# Shaping a minibinder for cobalt-precorrin-8 methylmutase

The starting design is a helical minibinder of 92 residues, set against cobalt-precorrin-8 methylmutase from Methanothermobacter thermautotrophicus. All structures and binding changes here are computed predictions, not laboratory observations.

Target: MMGASTGQGYEIARKSREIVRELISEDISSLGPAEVAIVERIVHSTADPEYARITEFSQGFVDEALRSLRSSGGILTDIEMVRAGISHPSRCYIREPAVRELAEKRDITRAAASMEYAASQGFRGIVVIGNAPTALMKVIELTLEGLMDARAVIGVPVGFVGAAESKEALRGTEIPHMITRGPKGGTPVAVAAANALIALSKDKEV

Starting design: SEYGISLEEAKELLKEFGPNEKEVMKKAVNELEKKDKEELKKVLKVLIAYLDSKYGKAGKFINDEIEKVIKEGTEESYEELKELIEENFDIN

Predicted starting complex, target first:
Amino acid sequence: MMGASTGQGYEIARKSREIVRELISEDISSLGPAEVAIVERIVHSTADPEYARITEFSQGFVDEALRSLRSSGGILTDIEMVRAGISHPSRCYIREPAVRELAEKRDITRAAASMEYAASQGFRGIVVIGNAPTALMKVIELTLEGLMDARAVIGVPVGFVGAAESKEALRGTEIPHMITRGPKGGTPVAVAAANALIALSKDKEV
Amino acid sequence: SEYGISLEEAKELLKEFGPNEKEVMKKAVNELEKKDKEELKKVLKVLIAYLDSKYGKAGKFINDEIEKVIKEGTEESYEELKELIEENFDIN
Repeated sequence: MMGASTGQGYEIARKSREIVRELISEDISSLGPAEVAIVERIVHSTADPEYARITEFSQGFVDEALRSLRSSGGILTDIEMVRAGISHPSRCYIREPAVRELAEKRDITRAAASMEYAASQGFRGIVVIGNAPTALMKVIELTLEGLMDARAVIGVPVGFVGAAESKEALRGTEIPHMITRGPKGGTPVAVAAANALIALSKDKEV
Repeated sequence: SEYGISLEEAKELLKEFGPNEKEVMKKAVNELEKKDKEELKKVLKVLIAYLDSKYGKAGKFINDEIEKVIKEGTEESYEELKELIEENFDIN
């Protein structure tokens, strides 16, 4: 639609997808079709084929995420950039005045407080963490305590301080999830993964 | 736009700053704190080009705020943009 003419733009996009698939073919050989679609979108979005090696999925992640989307489950993000990039209605509470007050009261980050706030509002659905390790740790805590119904978690915070650790913590749980190992992650990864799931949710026979 | 350099000029400045996102964001925060209006405008135009190129739709709301800072230049606008950068990026 936007950004490309029908003929030339379509051919450029098709060739770009083919190039990506060739670059990552060995790394995706053990993944199912839906997981491949997610990884391809991430690699295309980031221009970084390493994501094919470092992206990990818990057993059943795609099934749980799609079930949630198809049953009117919501999408919750840790930061506004991720919400703004997702092609489906989603929620981000980080700038809510009540979240600022809660963060001060609990002496925690606003990103973490936004997860606690969402839980208090009865949030149920997919949680997308694209930046903040503290938000991911809070989601794990709330979900394991039964206070949040996180049906699936896209846990891809970025950076050298806390991100890898929070993703390893998520990996060690029974919460359906995907992560990217190490410090790599961020908004482009989170948006790509969420939008891939949204597109897949519209294909009943995937 | 209104701030006196083209998107193409901003892209050339982006090559000068390099591709490291953390460094771009740290530079922007530092200039918001220094309040040297001419240097700040240069850095913010680089940031616009960077966000548009890398984030597209996801970065638009930040670019809208950047344009507000360039146009108005108030203390409140500086603090709002600094907060947005710190909220949305790892600048540690």

The binder gathers Tyr55 from helix 3, Phe61 and Ile62 from helix 4, and Asn88 and Phe89 from helix 5 around target Met81. Helix 5 also presents an acidic face: binder Glu80 forms a salt bridge with target Arg95, binder Glu83 with target Arg100, and binder Glu87 with target Arg95 and Arg110.

Substitutions are always in the binder. Each mutant is built on and compared with the baseline, the best design so far.

## Helices 4 and 5

Q: What does Lys57→Tyr/Gly59→Ile/Glu87→Phe do? Lys57 grazes target Ala84 and Ile86, and Gly59 grazes target Met81. Glu87 has its salt bridges and a backbone hydrogen bond to target Asn131.

A: It is predicted to destabilize the complex severely, leaving no reliable pose. Removing an acid from beside the arginines is a plausible cause, but the substitutions cannot be judged separately.

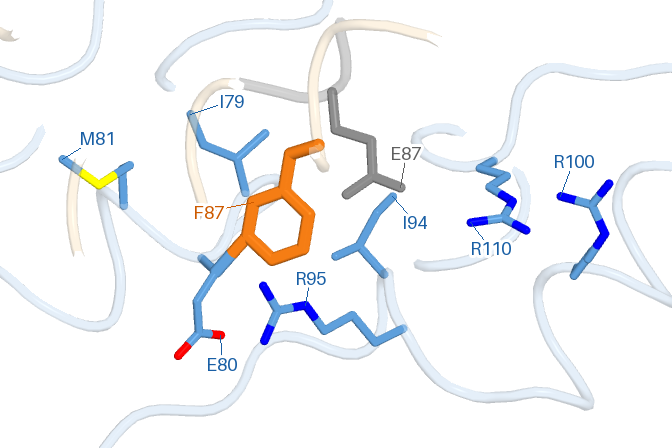
Glu87→Phe near target Ile94, Arg95 and Arg110, with the old side chain gray, the new one orange and target residues blue. These views use one predicted model apiece and draw its polar contacts as dashes; the text goes by what most predictions agree on, which may be fewer bonds.

Q: How about Phe61→Arg/Ile62→Val? Phe61 rests against target Glu80, Met81 and Ala84, and Ile62 against the same methionine.

A: The pair is expected to hurt badly, and the binder's placement becomes uncertain. Adding a charge while shortening its neighbor probably strips nonpolar cover from target Met81.

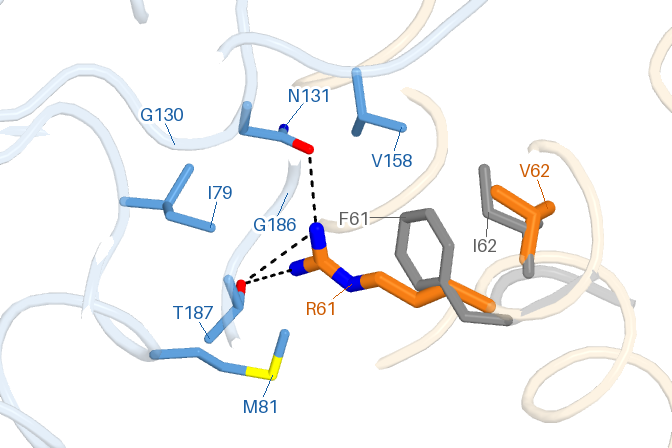
Phe61→Arg/Ile62→Val, with the old binder overlaid on the new pose near target Ile79, Met81 and Thr187.

Q: What about Ala58→Met/Glu65→Ile/Glu87→Asp? Ala58 only brushes target Met81, Ala84, Gly85 and Thr187. Glu65 has no lasting contact, and Glu87 pairs with target Arg95 and Arg110.

A: This mutant is predicted to stabilize the complex and becomes the baseline. Met58 reaches target Gly85 and Val191, perhaps filling space that alanine leaves empty. Asp87 gives up target Arg95, keeps the links to Arg110 and Asn131, and meets Ile94. Ile65 stays off the interface, and binder Phe61 loses target Ala84. No single substitution can claim the gain.

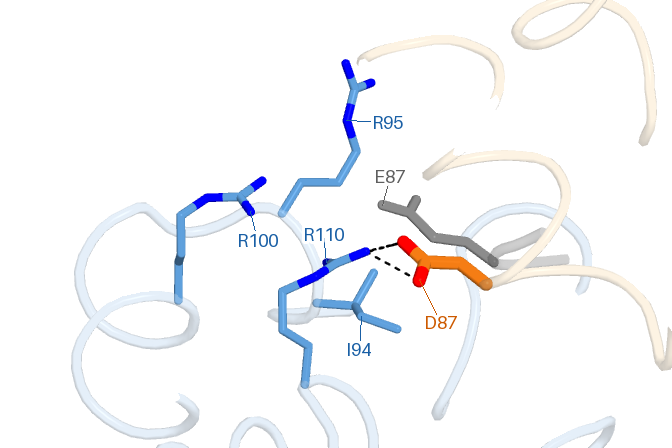
Glu87→Asp beside target Ile94, Arg95, Arg100 and Arg110.

## The tail loop and helix 3

Q: Binder Asp90 lies against target Val158. What if Asp90→Asn removes its charge?

A: Predicted stability is essentially unchanged, so the baseline keeps Asp90. The amide hydrogen-bonds to target Asn131 and the backbone of Val158. Meanwhile binder Phe61 regains target Ala84, and binder Met58 loses target Gly85. The new bonds may merely replace bonds to water.

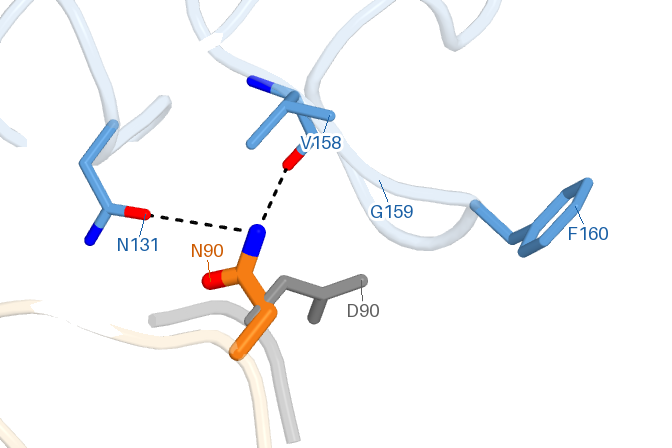
Asp90→Asn with target Asn131, Val158, Gly159 and Phe160.

Q: Binder Tyr55 spans target Met81, Thr187 and Pro188. How does Tyr55→Val fare?

A: It is expected to hurt. Valine only skims target Met81 and seems too short to cover the ring's patch. New hydrogen bonds from binder Ser1 and Tyr3 to target Glu22 and Glu18, respectively, do not make up the loss.

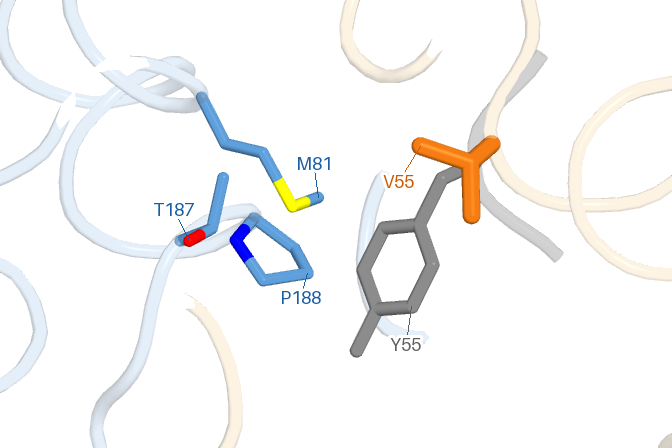
Tyr55→Val beside target Met81, Thr187 and Pro188.

## Binder positions 58, 61 and 87

Q: What happens with Glu16→Asp/Met58→Ala/Asp87→Glu? Glu16 has no regular target partner, Met58 touches target Gly85 and Val191, and Asp87 engages target Ile94, Arg110 and Asn131.

A: Together they are predicted to destabilize the complex. Ala58 makes only glancing contacts, Glu87 keeps the aspartate's partners, and Asp16 remains uninvolved. Among other shifts, binder Phe61 trades target Met81 for Arg95. The reversions at 58 and 87 are the likelier causes, though their shares are unclear.

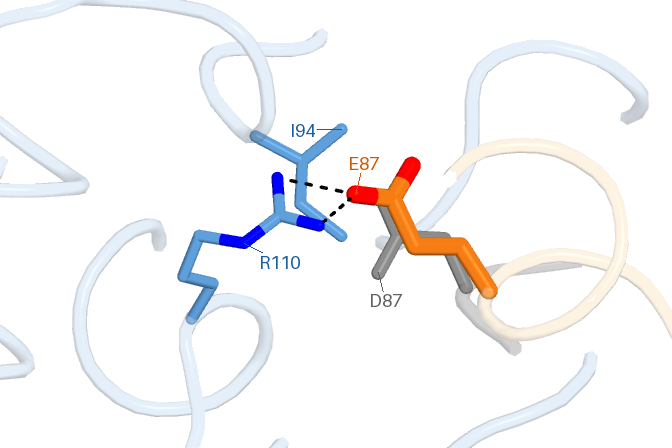
Asp87→Glu with target Ile94 and Arg110.

Q: Binder Phe61 currently contacts target Glu80 and Met81. What does Phe61→Leu change?

A: Leucine is expected to help and joins the baseline. It stays against target Glu80 and touches Arg95 in place of Met81. The site apparently needs no aromatic ring, and a smaller nonpolar group may fit more easily.

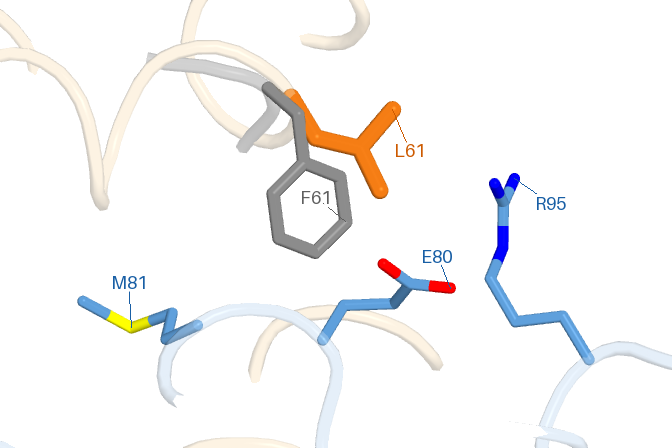
Phe61→Leu among target Glu80, Met81 and Arg95.

Q: And Gly59→Tyr/Leu61→Gln/Ile65→Gln? Of these, only Leu61 consistently touches the target, at Glu80 and Arg95.

A: A large destabilization is predicted, with no dependable pose to inspect. Tyrosine may crowd the glycine's spot, or glutamine may be too polar for position 61.

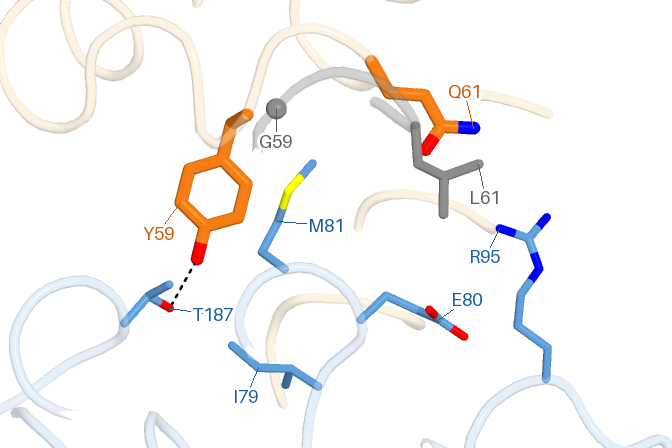
Gly59→Tyr/Leu61→Gln near target Glu80, Met81, Arg95 and Thr187.

Q: What follows from Met58→Ala/Leu61→Glu/Asp87→Glu? Met58 meets target Gly85 and Val191, Leu61 meets target Glu80 and Arg95, and Asp87 holds target Ile94, Arg110 and Asn131.

A: This combination is expected to hurt greatly, and the binder cannot be placed with confidence. Glu61 might repel target Glu80, adding to any cost of the two reversions.

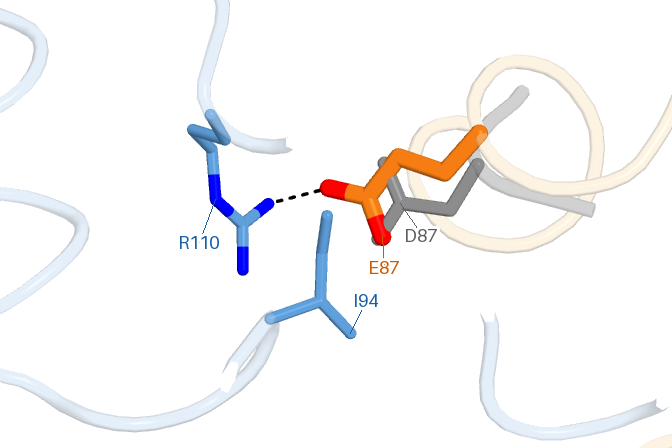
The Asp87→Glu part of this mutant, with target Ile94 and Arg110.

Q: What does Asp87→Glu do alone, starting from those same contacts with target Ile94, Arg110 and Asn131?

A: It is predicted to destabilize the complex sharply. Glu87 retains target Ile94 and Arg110 but loses the backbone hydrogen bond to Asn131. Binder Leu61 leaves target Arg95, while binder Met58 gains target Thr187. With charge unchanged, the extra methylene probably disturbs how this particular baseline sits.

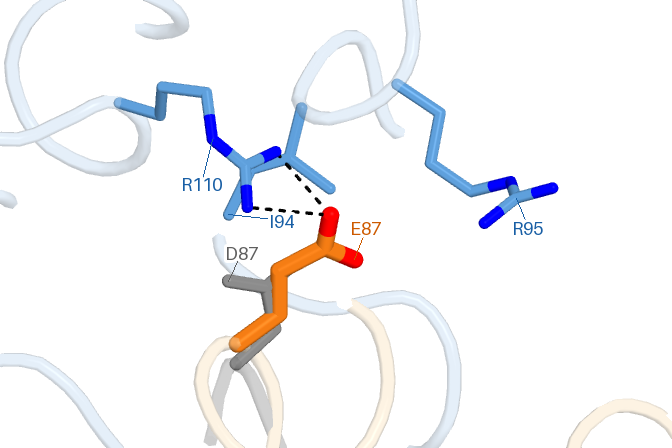
Asp87→Glu beside target Ile94, Arg95 and Arg110.

## Around target Met81 and Asn131

Q: How does Leu61→Val/Asp90→Asn fare? Leu61 lies against target Glu80 and Arg95, while Asp90 now only skirts target Asn131, Val158, Gly159 and Phe160.

A: The pair is predicted to stabilize the complex, and both are carried forward. Val61 nestles against target Glu80, Met81 and Ala84, and Asn90 hydrogen-bonds to target Asn131. Binder Lys57, Met58 and Leu84 pick up target Ala84, Thr187 and Glu80, respectively. Compact valine may let helix 4 settle closer, although Asn90, neutral earlier, could contribute here.

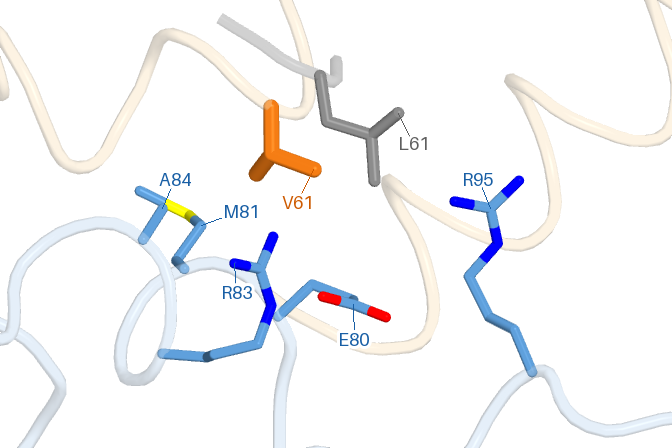
Leu61→Val with target Glu80, Met81, Ala84 and Arg95.

Q: Binder Lys57 now touches target Ala84, as does Val61, which also covers target Glu80 and Met81. What about Lys57→Tyr/Val61→Asn?

A: It is expected to hurt severely, and no trustworthy pose emerges. A polar amide probably suits position 61 poorly, but Tyr57 has now appeared in two heavy losses and may share the blame.

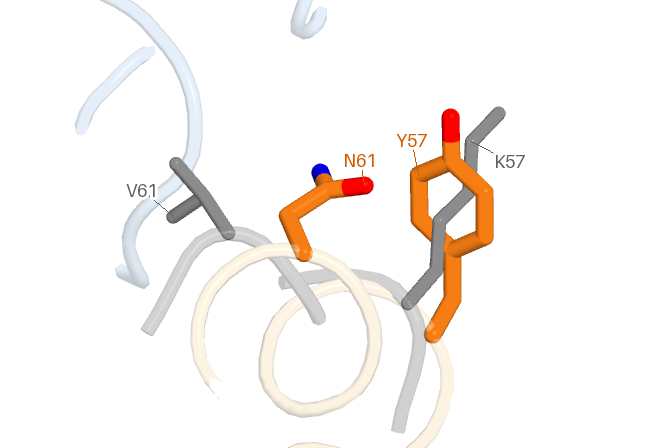
Lys57→Tyr/Val61→Asn, with the old binder overlaid on the new pose and no target residue near enough to draw.

Q: What is the effect of Gly59→Val/Asn90→Ala? Gly59 lightly touches target Met81, and Asn90 bonds to target Asn131.

A: The mutant is predicted to destabilize the complex. Val59 presses on target Met81, but alanine has no side-chain hydrogen bond to offer. Contacts also shuffle, with binder Tyr55, Lys57 and Met58 losing target Pro188, Ala84 and Thr187, respectively. Bulk at 59 may be nudging its neighbors aside.

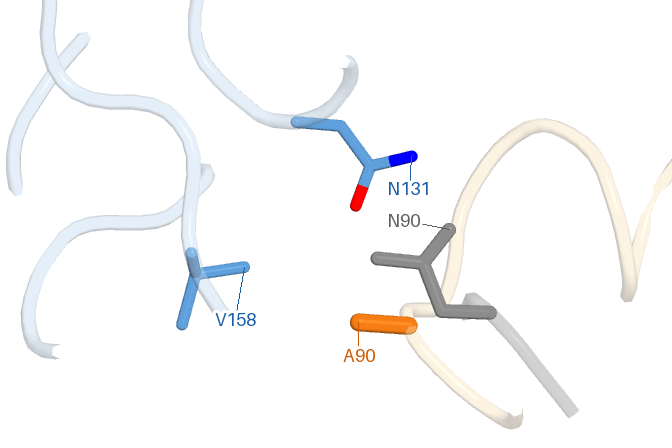
Asn90→Ala beside target Asn131 and Val158.

Q: How does Met58→Ala/Asp87→Glu behave on this baseline? Met58 now covers target Thr187, Pro188 and Val191, and Asp87 still engages target Ile94, Arg110 and Asn131.

A: It is expected to make little difference, and the baseline stands. Ala58 settles against target Met81, and Glu87 keeps the aspartate's partners, including the backbone bond to target Asn131. Glutamate's cost therefore seems to depend on its surroundings. That bond alone cannot explain it, since the mutant with Glu16→Asp also keeps it and is expected to hurt.

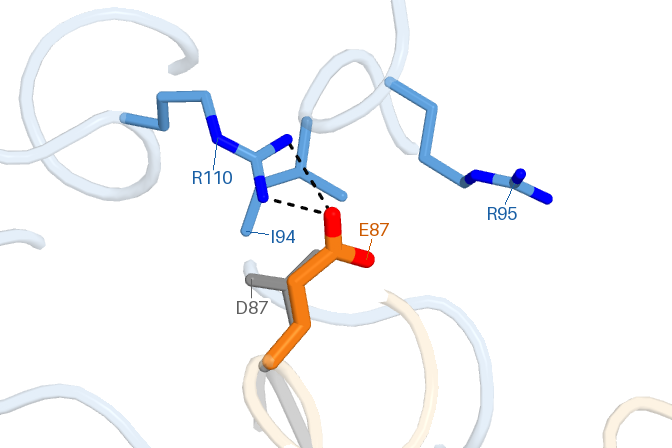
Asp87→Glu near target Ile94, Arg95 and Arg110.

Q: What about Asp87→Met/Asn90→Glu? The aspartate carries a salt bridge to target Arg110, and both old residues bond to target Asn131.

A: Strong destabilization is predicted. Met87 leans on target Ile94 and Arg95 but cannot form a salt bridge, and binder Val61 slips off target Glu80 and Met81. Glu90 still bonds to target Asn131, so the missing acid at 87 is the likelier culprit.

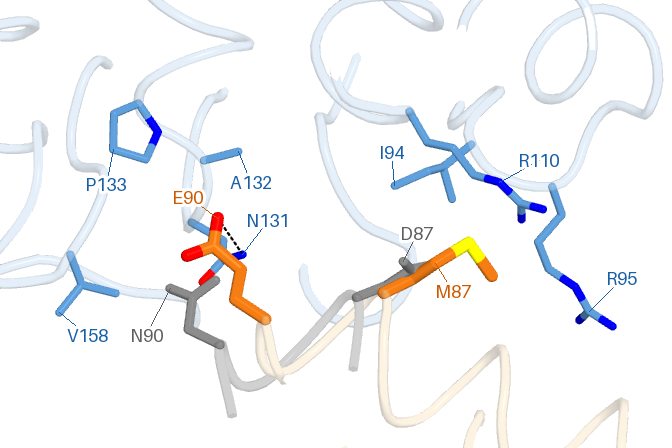
Asp87→Met/Asn90→Glu with target Ile94, Arg95, Arg110 and Asn131.

## The contact face and its surroundings

Q: Neither binder Glu31, in helix 2, nor Asp36, in a loop, has a persistent target contact. What does Glu31→Leu/Asp36→Glu do?

A: It is expected to help slightly and becomes the baseline. Neither new residue engages the target, and binder Asn90 loses its bond to target Asn131. The contacts do not explain this small gain.

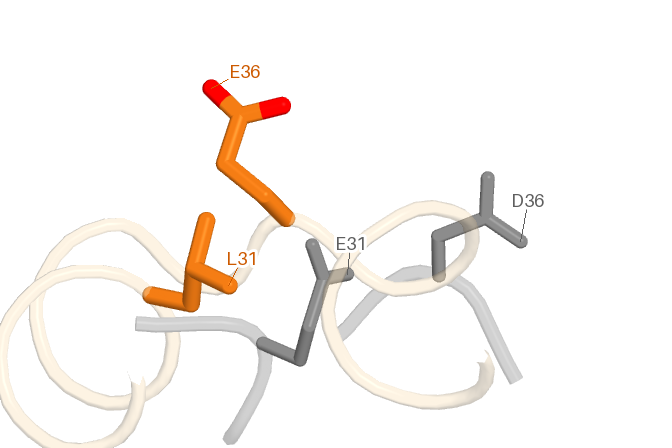
Glu31→Leu/Asp36→Glu, with no target residue close enough to show.

Q: Binder Val61 sits against target Glu80 and Met81, and binder Asn90 now bonds to the backbone of target Val158. What comes of Val61→Asp/Asn90→Leu?

A: The pair is predicted to destabilize the complex greatly. Asp61 finds a salt bridge with target Arg83 but lies close to the negative charge of target Glu80, and Leu90 finds no stable partner. Repulsion and lost nonpolar contact probably outweigh the new bridge, and the lost bond at 90 may add to the cost.

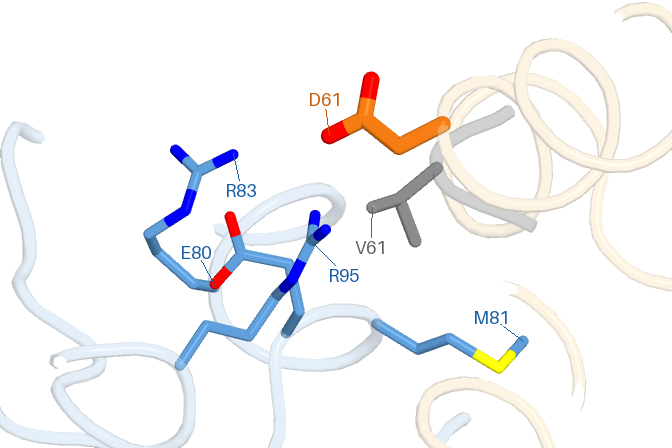
Val61→Asp among target Glu80, Met81, Arg83 and Arg95.

Q: What happens with Lys35→Gly/Lys60→Glu, where neither lysine has a steady hold on the target?

A: No appreciable change is predicted, so the baseline stays. Both positions remain off the interface, which probably explains the tolerance, although binder Asn90 recovers its bond to target Asn131.

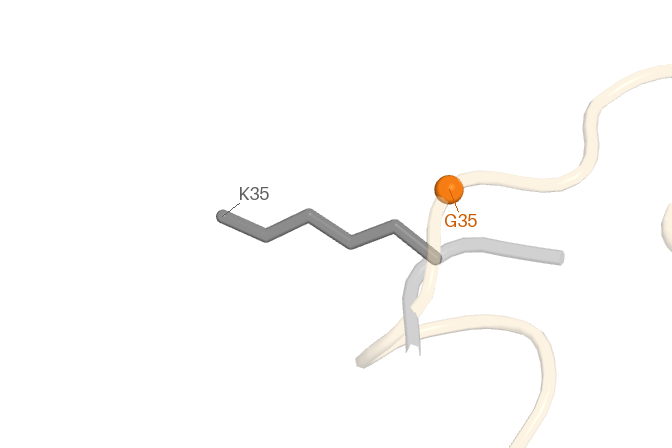
Lys35→Gly, with no target residue within drawing range.

## The whole interface

The best design carries Glu31→Leu/Asp36→Glu/Ala58→Met/Phe61→Val/Glu65→Ile/Glu87→Asp/Asp90→Asn. Together these are predicted to stabilize the complex greatly relative to the start, with a confidently modelled interface.

Final design: SEYGISLEEAKELLKEFGPNEKEVMKKAVNLLEKKEKEELKKVLKVLIAYLDSKYGKMGKVINDIIEKVIKEGTEESYEELKELIEDNFNIN

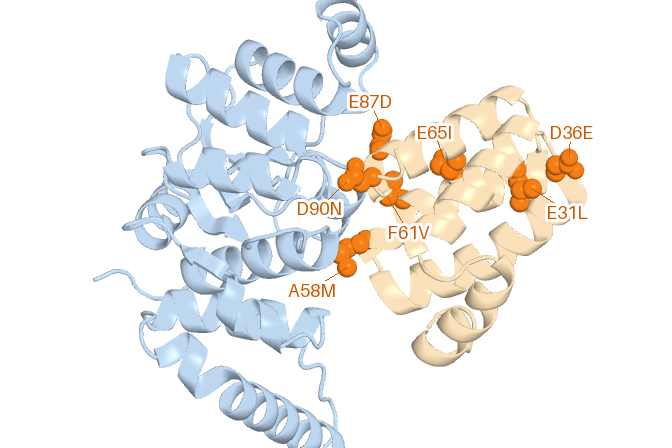
The final complex, with the target pale blue, the binder pale orange and side chains that differ from the start as orange spheres.

The predictions favor a largely nonpolar collar around target Met81, built from binder Tyr55, Val61, Ile62 and Phe89, with Asn88 bonding to that methionine's backbone. Position 55 prefers tyrosine's reach to valine. Position 61 prefers a modest aliphatic side chain, leucine or valine. Binder Met58 extends the patch to target Thr187, Pro188 and Val191, though alanine paired with Glu87 does about as well in one setting.

On helix 5, they favor acids at binder positions 80, 83 and 87, facing target Arg95, Arg100 and Arg110. Only 87 is varied here, and aspartate is its most dependable choice. Binder Asn90 offers hydrogen bonds near target Asn131 and Val158, with no predicted benefit when introduced alone.

The predictions argue against polar or charged residues at binder position 61, nonpolar ones at 87 or 90, bulk in place of Gly59, and tyrosine at 57. Each of these warnings comes from mutants with several substitutions, so the blame on any one position remains an inference.